# Tuning a helical minibinder against immunity protein 26

The starting design was a 94-residue minibinder with three helices, set against Immunity protein 26 from Runella rosea (the sequence may be one domain of that protein). All structures and binding effects here were computed rather than measured, and they could be mistaken.

Target sequence: MLFIKQKSKKECVFLVVFTGIFQIDMAQKLLVITPTMASKYFIMKKVVYKEGDIFLISLGDKIFTGLIVKRKEKSKILLGYFWPIQINTGNDFLNTVLSIPPILIRQFSGLGFDLGRWKVIGRLLEWDSNNWPVPEFKKKDFFTNNYYAVQYDDDLEFMNERLITFKEASHLFEDGLSGFEALETRLLSL

Starting binder: DDDDDEPFTPFEVLKIALQAAEDLIRDFLRRRSGDDAEDLAVYFLEFFDELEELVFEYKRNPSPDDPDRRFTRRELRRVLDELRDAFEAVLEER

Modelled complex:
């Protein structure tokens, strides 16, 4: 992590983001993205996962339950609903879902499955993706300070964005894509 | 003239950089398909997770050492252009 003043690791990474020297550091980091590096992370670890699968994320003494609600055919980017409780069966899931709203709805990478960090524990009984909509997400444009509601279709393709008020935005989950580490960090921060 | 104003906090620059990285990944996936493209997109996403982690750390502990530092539009625009150029250069070698 770099900062302009180099006072901590966080400050160091922040500095890398802001300075013209960042282009050199970022280019070097991106250049290590080679076929060899990519295959090192993904080869030999294909796990079958699909819409309607219920899975657990165990993070120390906290356990989160996820449901895969959208996945474009063969995509590795998914939409998930997440709850802050352990669910053991499909019947337990239905009872819990009816009583507790999700704490997070987010587009995320399925790499956590391939790495064996997340385990599919079952499927939602009578899976029907129409009962699990893609919500609008909020996005702030920091250049204008305007808020937008972002819409995606069932294949997670961008459809539209529209200007909204701060009050409307306060009811929406944040737009974005998370890798497996960032998803886990985001869950712990809630 | 507006380019010399310093409106952006450190947190805002991190958020903007993260949004830009995510947009680059989505643009890539719109233009390419198949298992290799999906694997590369996921690898890029994992690479940029460090930015998202920094956003969460800043939210908990805003710049304790220099809370008054601000950034100009010009500085931010340069970082975003360099990020895009680096991302596209890596993609062209693929």
């Amino acid at each position: 992590m770099l900062f302009i003043k180099q006072k901590s690791k966080k400050e160091c990474v922040f500095l890398v983001v802001f300075t013209g020297i960042f282009q050199i550091d970022m280019a070097q980091k991106l250049l290590v993205i080679t076929p060899t590096m990519a295959s090192k992370y993904f080869i030999m670890k294909k796990v079958v996962y699909k819409e309607g699968d219920i899975f657990l994320i165990s993070l120390g003494d906290k356990i989160f339950t996820g449901l895969i609600v959208k996945r474009k055919e063969k995509s590795k980017i998914l939409l998930g609903y997440f709850w802050p409780i352990q669910i053991n069966t499909g019947n337990d899931f239905l009872n819990t879902v009816l009583s507790i709203p999700p704490i997070l709805i987010r587009q995320f990478s399925g790499l956590g499955f391939d790495l064996g960090r997340w385990k599919v524990i079952g499927r939602l009984l009578e899976w029907d993706s129409n009962n699990w909509p893609v919500p609008e997400f909020k996005k702030k444009d920091f250049f204008t300070n305007n808020y937008y509601a972002v819409q995606y279709d069932d294949d997670l393709e961008f459809m539209n964005e529209r200007l909204i008020t701060f009050k409307e935005a306060s009811h929406l989950f944040e737009d974005g894509l998370s890798g497996f580490e960032a998803l886990e960090t985001r869950l712990l921060s809630l | 003239d507006d380019d010399d104003d310093e409106p952006f906090t450190p947190f805002e620059v991190l958020k903007i950089a993260l949004q830009a990285a995510e947009d680059l990944i989505r643009d890539f996936l719109r233009r390419r398909s198949g298992d290799d493209a999906e694997d590369l997109a996921v690898y890029f996403l994992e690479f940029f997770d460090e930015l998202e982690e920094l956003v969460f750390e800043y939210k908990r502990n805003p710049s304790p050492d220099d809370p008054d530092r601000r950034f100009t539009r010009r500085e931010l625009r340069r970082v975003l252009d360099e990020l895009r150029d680096a991302f596209e250069a890596v993609l062209e070698e693929r």

Helix 1 lay against target F142, F143 and L177. Helix 2 ran from target S75 and K76, across the loop at L177 to F180, to target T185 and R186. Helix 3 touched target F143 and several residues near the target's N-terminus. Each candidate was built on the best design so far, called the reference, and compared with it. All substitutions were in the binder.

## Helix 1 and the target's L177 loop

The first candidate, E22D, increased predicted affinity. Binder E22 had formed a salt bridge with target R106, packed against target G176 and L177, and hydrogen-bonded to the L177 backbone. The shorter aspartate gave up the salt bridge but kept the loop contacts. The pose shifted, with binder L45 reaching target S109 and binder Y43 leaving target Y41. A shorter acid may have let the helix sit more comfortably against the loop. This became the reference.

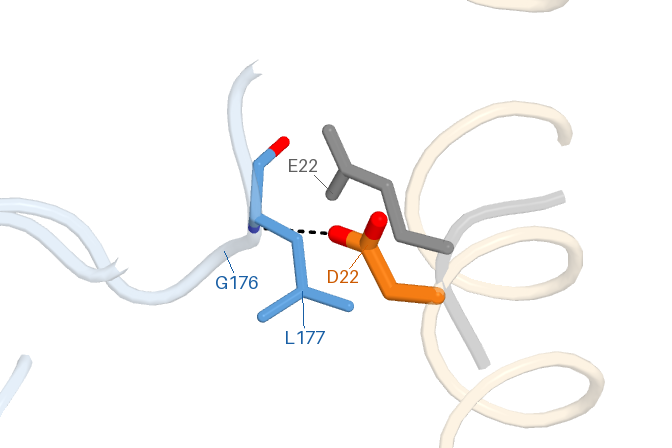
E22D beside target G176 and L177, with the old binder laid onto the new pose, the old side chain in gray, the new one in orange and target residues in blue. The close-ups each come from a single predicted structure, whose polar contacts are dashed; the description keeps to bonds found in a majority of the models.

## Along helices 2 and 3

With F47D, in helix 2, predicted binding was unchanged. In the reference, binder F47 packed against target L15, while the aspartate only grazed target F14 and M37 in a shifted pose. The aromatic ring seemed dispensable, but the swap brought no gain and was not kept.

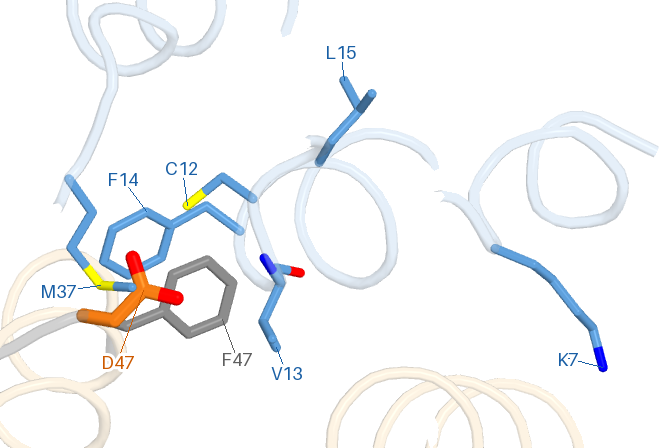
F47D with target K7, C12, V13, F14, L15 and M37.

D85G, in helix 3, was predicted to be harmless. Aspartate and glycine alike only brushed target K10, so there was little to lose. New packing elsewhere, including binder V13 on target F22, did not add up to an advantage, and the reference stayed.

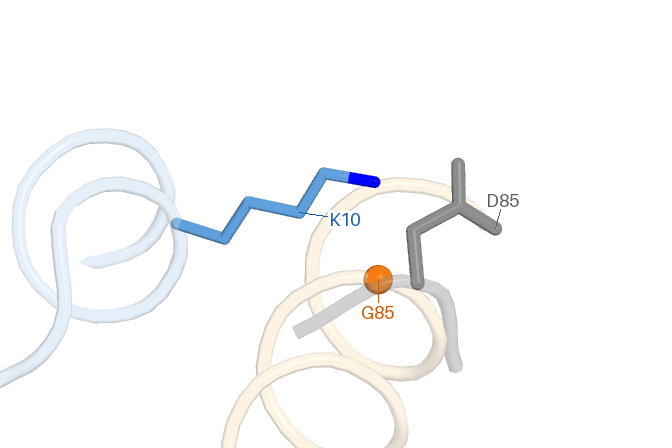
D85G near target K10.

F56K was predicted to weaken binding greatly. Binder F56, late in helix 2, had rested on target T185, which the lysine hardly reached. The pose moved, binder E52 lost its salt bridge to target R186, and binder D49 lost its hydrogen bond to the target E181 backbone. The ring probably steadied this end of the helix, and a flexible positive side chain may also have been unwelcome so near target R186. The candidate was dropped.

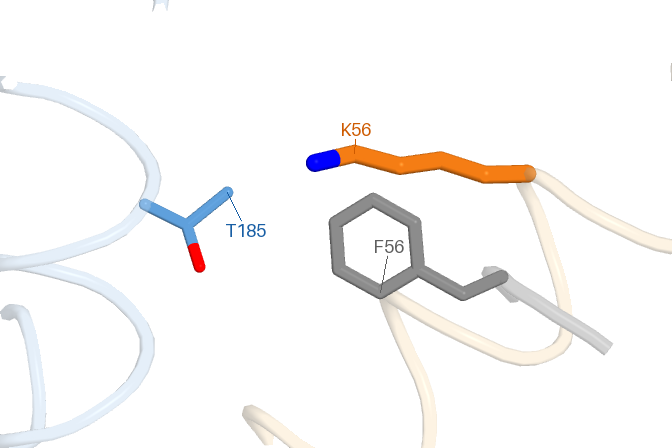
F56K next to target T185.

E38Q left predicted affinity about where it was. Like the glutamate, the glutamine at this early helix 2 position packed on target S75 and K76 and hydrogen-bonded to S75 and the K76 backbone. An amide can make those bonds too, so the charge appeared unnecessary. The reference kept E38.

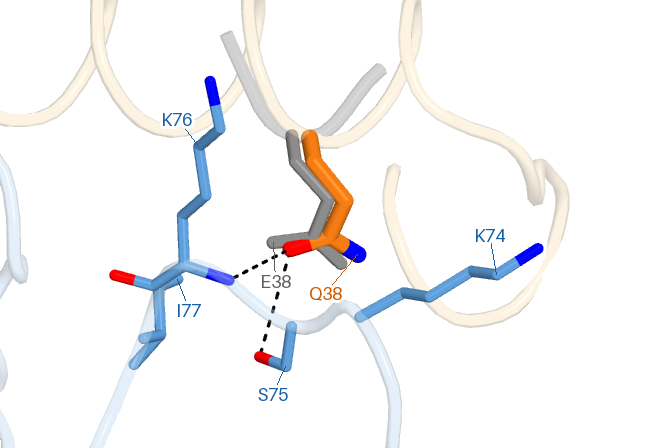
E38Q alongside target K74, S75, K76 and I77.

F47Q was computed to be favorable. The phenylalanine's contact with target L15 gave way to glutamine packing on target F14. As the pose shifted, binder E57 gained a salt bridge to target K29 and binder A86 met target V13, although binder F8 left target F142. Glutamine, longer than the aspartate tried earlier and uncharged, may have lain more easily against an aromatic ring, but the benefit could equally have come from the new pose. The reference now carried E22D/F47Q.

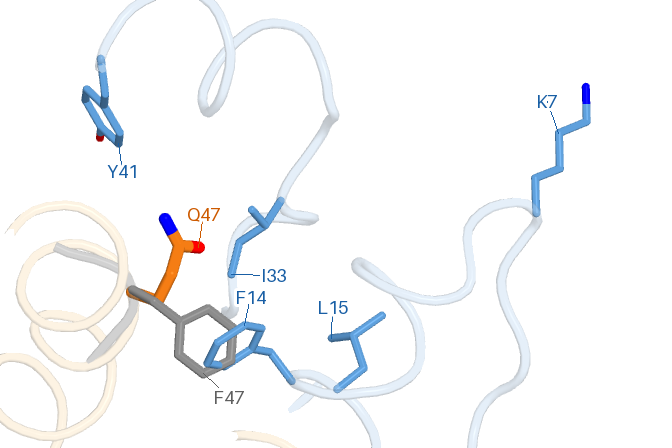
F47Q with target K7, F14, L15, I33 and Y41.

## Helix 2 and the target surface around E181

D49H reduced predicted binding. Binder D49 had hydrogen-bonded to the backbone of target G179, E181 and A182, where a loop turns into a helix. Histidine packed on target E181 and A182 but kept only the bond to A182, and the pose shifted. A small carboxylate suits the exposed backbone NH groups at the start of a helix, and that fit apparently outweighed any repulsion from target E181. D49 was retained.

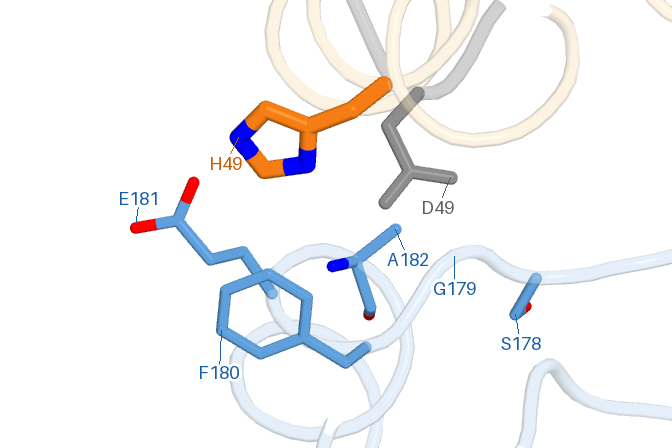
D49H against the target stretch from S178 to A182.

Predicted affinity decreased with V42A/E50K/R78Q. In helix 2, the alanine at 42 still touched target K76 but lost the valine's contact with target L111. The lysine at 50 removed a like-charge pairing with target E181 and packed on target L31. Position 78, in helix 3, had no lasting target contact in either form. Lost hydrophobic packing was a plausible cause, though no substitution was tested alone. All were discarded.

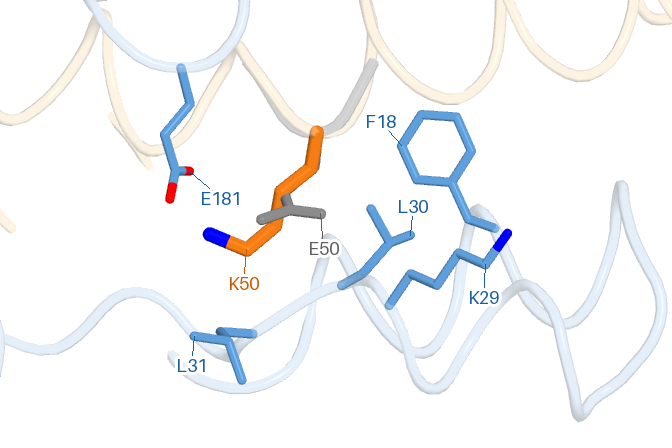
E50K with target F18, K29, L30, L31 and E181.

L45F/Y58R/F71Y was computed to be strongly unfavorable. At 45, phenylalanine kept the leucine's contacts with target S109 and L177 and added L111, but lost target S178 and G179. Binder Y58, also in helix 2, had packed on target F22, whereas arginine only skimmed target I24 and D25. In the following loop, binder F71 had packed on target I21, and tyrosine scarcely met target F22. The pose shifted and binder E57 lost its salt bridge to target K29. Loosening the hydrophobic patch could have been costly, but the blame could not be divided, and the reference stood.

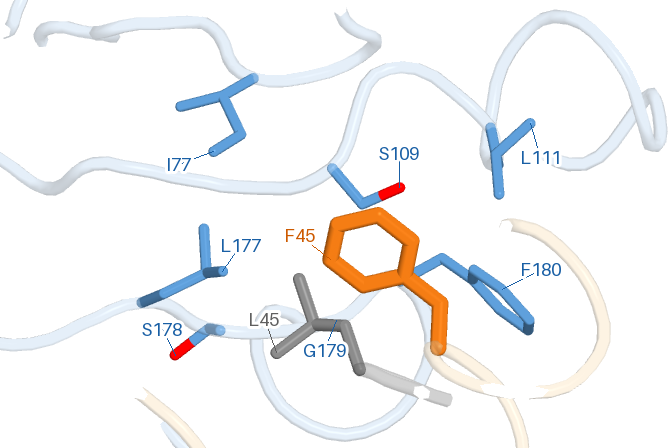
L45F among target I77, S109, L111 and L177 to F180.

For E46Q, predicted binding was essentially the same. Glutamine preserved the packing on target Y41, L111, G179 and F180, as well as the hydrogen bond to the F180 backbone. It removed a like charge near target E181 but lost a hydrogen bond to target S109, and those effects may have cancelled. It was not adopted.

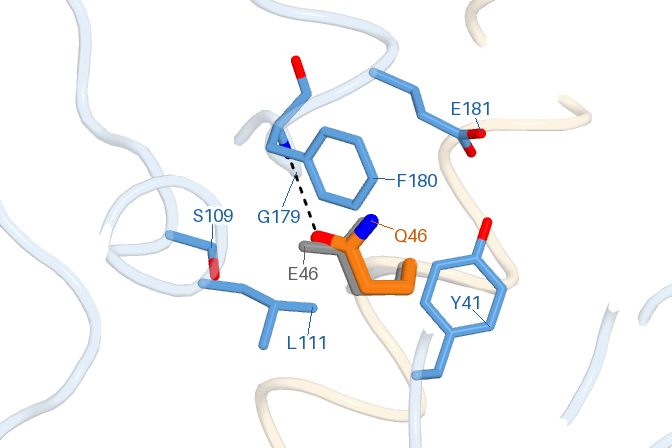
E46Q with target Y41, S109, L111, G179, F180 and E181.

## The flanks of the interface

F44H, in helix 2, was predicted to be harmful. Binder F44 had only lightly touched target F14, and histidine made no persistent target contact. So small a difference did not explain the result well. The phenylalanine may have supported the binder's own fold, and it stayed.

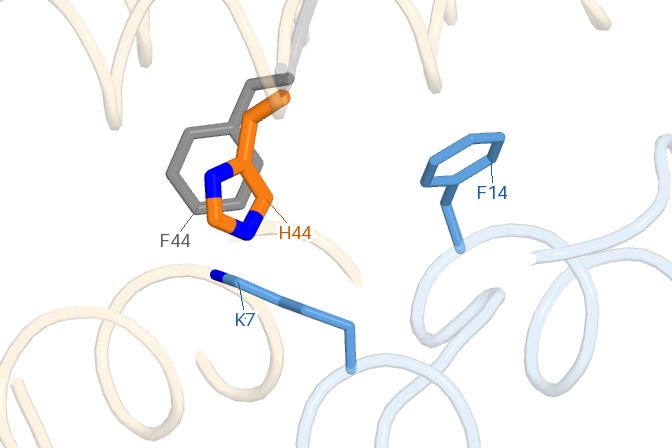
F44H near target K7 and F14.

E57L lowered predicted affinity. Binder E57, toward the end of helix 2, had paired with target K29, and leucine found no steady partner in its place. The lost salt bridge was the likeliest cause, and new packing by binder F8 and P10 did not make up the difference. The glutamate was kept.

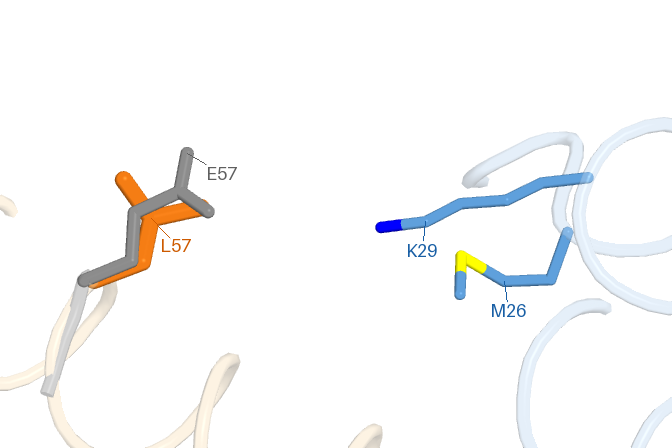
E57L beside target M26 and K29.

K15M/I16E/E50L was computed to be neutral. In helix 1, the methionine at 15 still packed on target F142 but lost the lysine's salt bridge to target E174. The glutamate at 16 kept the isoleucine's contact with target F142 and added a backbone hydrogen bond there, along with packing on target F143, but sat near the like charge of target D141. The leucine at 50 ended the pairing with target E181 without finding a partner. Gains and losses may have balanced, and none of these went forward.

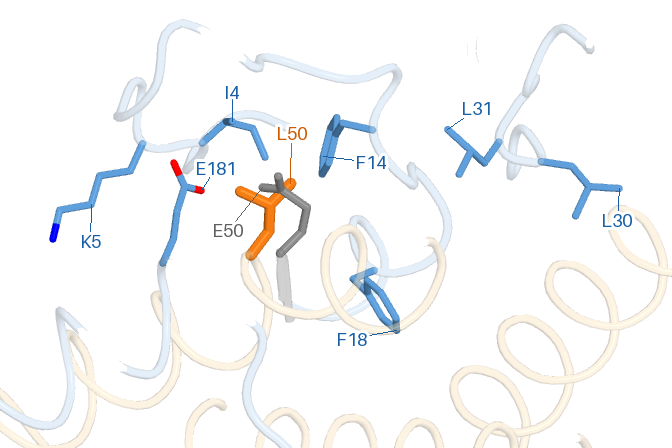
E50L with target I4, K5, F14, F18, L30, L31 and E181.

D65E, in the loop after helix 2, made no real difference to predicted binding. The longer side chain turned a glancing contact with target Q23 into packing, but brought its charge close to target D25, perhaps an even trade. The reference was left alone.

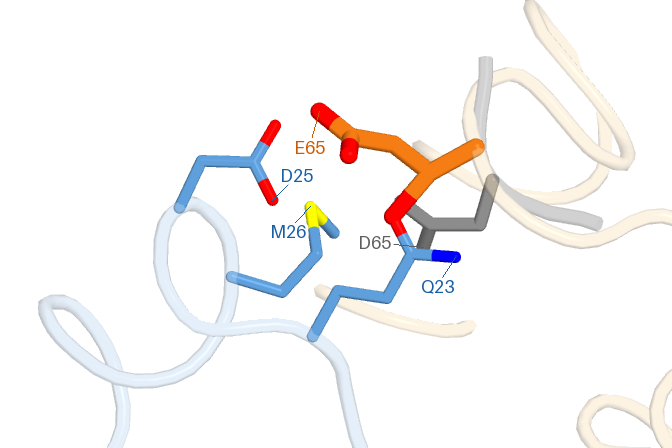
D65E near target Q23, D25 and M26.

## Helix 2 and the target's K76 region

I16T/A41E/L45W was predicted to strengthen binding. Binder A41 had made no steady contact, while glutamate packed on target S75 and K76 and hydrogen-bonded to the K76 backbone. The tryptophan at 45 kept the leucine's contacts with target S109, L177 and G179, lost S178, and extended to target K76 and I77. The threonine at 16 only grazed target F142 and F143, where isoleucine had packed on F142.

In the shifted pose, binder L29 met target S75 and I77, and binder R30 formed a salt bridge with target E157, while binder R26 lost its hydrogen bond to target Y152. The broad indole and the longer glutamate plausibly filled unused space, but no single substitution could be credited. All were carried into the new reference.

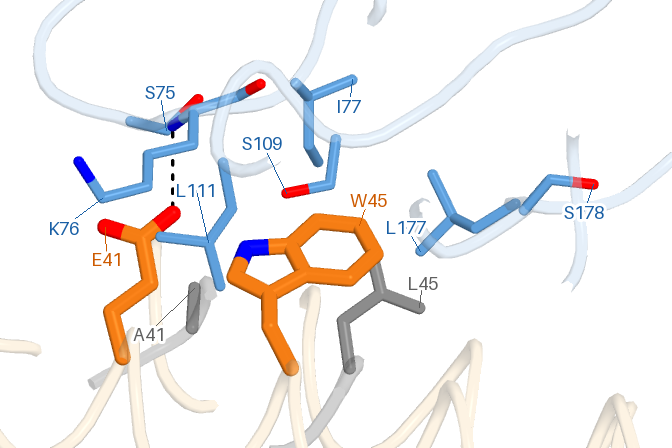
L45W and A41E with target S75, K76, I77, S109, L111, L177 and S178.

D39F was predicted to be harmless. Binder D39 had no stable target contact in the reference, and phenylalanine packed on target A38 and F42. Binder E38 picked up target Y41 as binder E46 lost it. The added hydrophobic contact brought no net gain, so it was not kept.

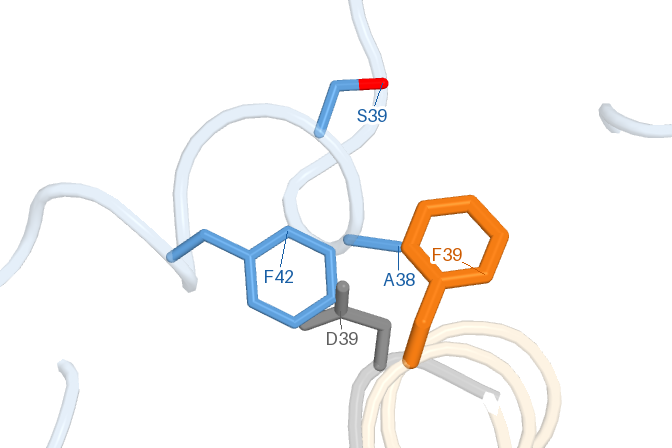
D39F beside target A38, S39 and F42.

## The interface as a whole

The best design carried I16T/E22D/A41E/L45W/F47Q. Its predicted binding was greatly improved over the start, and its interface was modelled with confidence.

Final binder: DDDDDEPFTPFEVLKTALQAADDLIRDFLRRRSGDDAEDLEVYFWEQFDELEELVFEYKRNPSPDDPDRRFTRRELRRVLDELRDAFEAVLEER

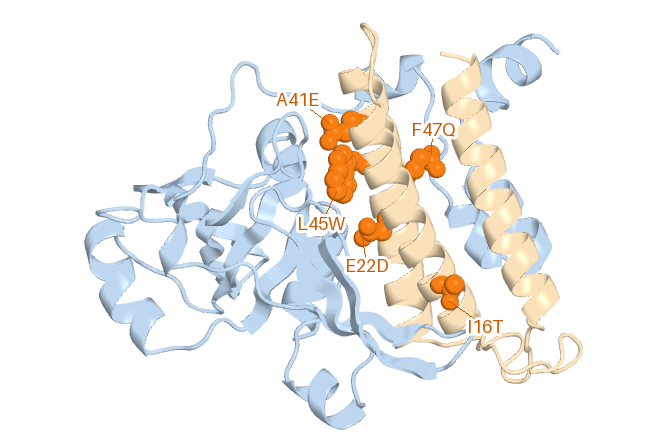
The final complex, with the target in pale blue, the binder in pale orange and the side chains that differ from the start as orange spheres.

The predictions favored an interface carried largely by helix 2, with D49 bonding to the target backbone around E181, an aromatic F56 on target T185, and an acidic E57 facing target K29. They preferred aspartate to glutamate at binder position 22, against the target L177 loop, and glutamine to phenylalanine or aspartate at 47, near target F14. Binder W45 and E41, reaching toward target K76, were favored as a set with T16.

The substitutions to avoid on these predictions were lysine at 56, histidine at 44 or 49, and leucine at 57. Combinations that trimmed binder V42, or pulled Y58 and F71 off target F22 and I21, also fared poorly, though the evidence on each position was weaker. Binder positions 38 and 46 accepted an amide in place of an acid, and the changes at 39, 65 and 85 were tolerated without any predicted benefit.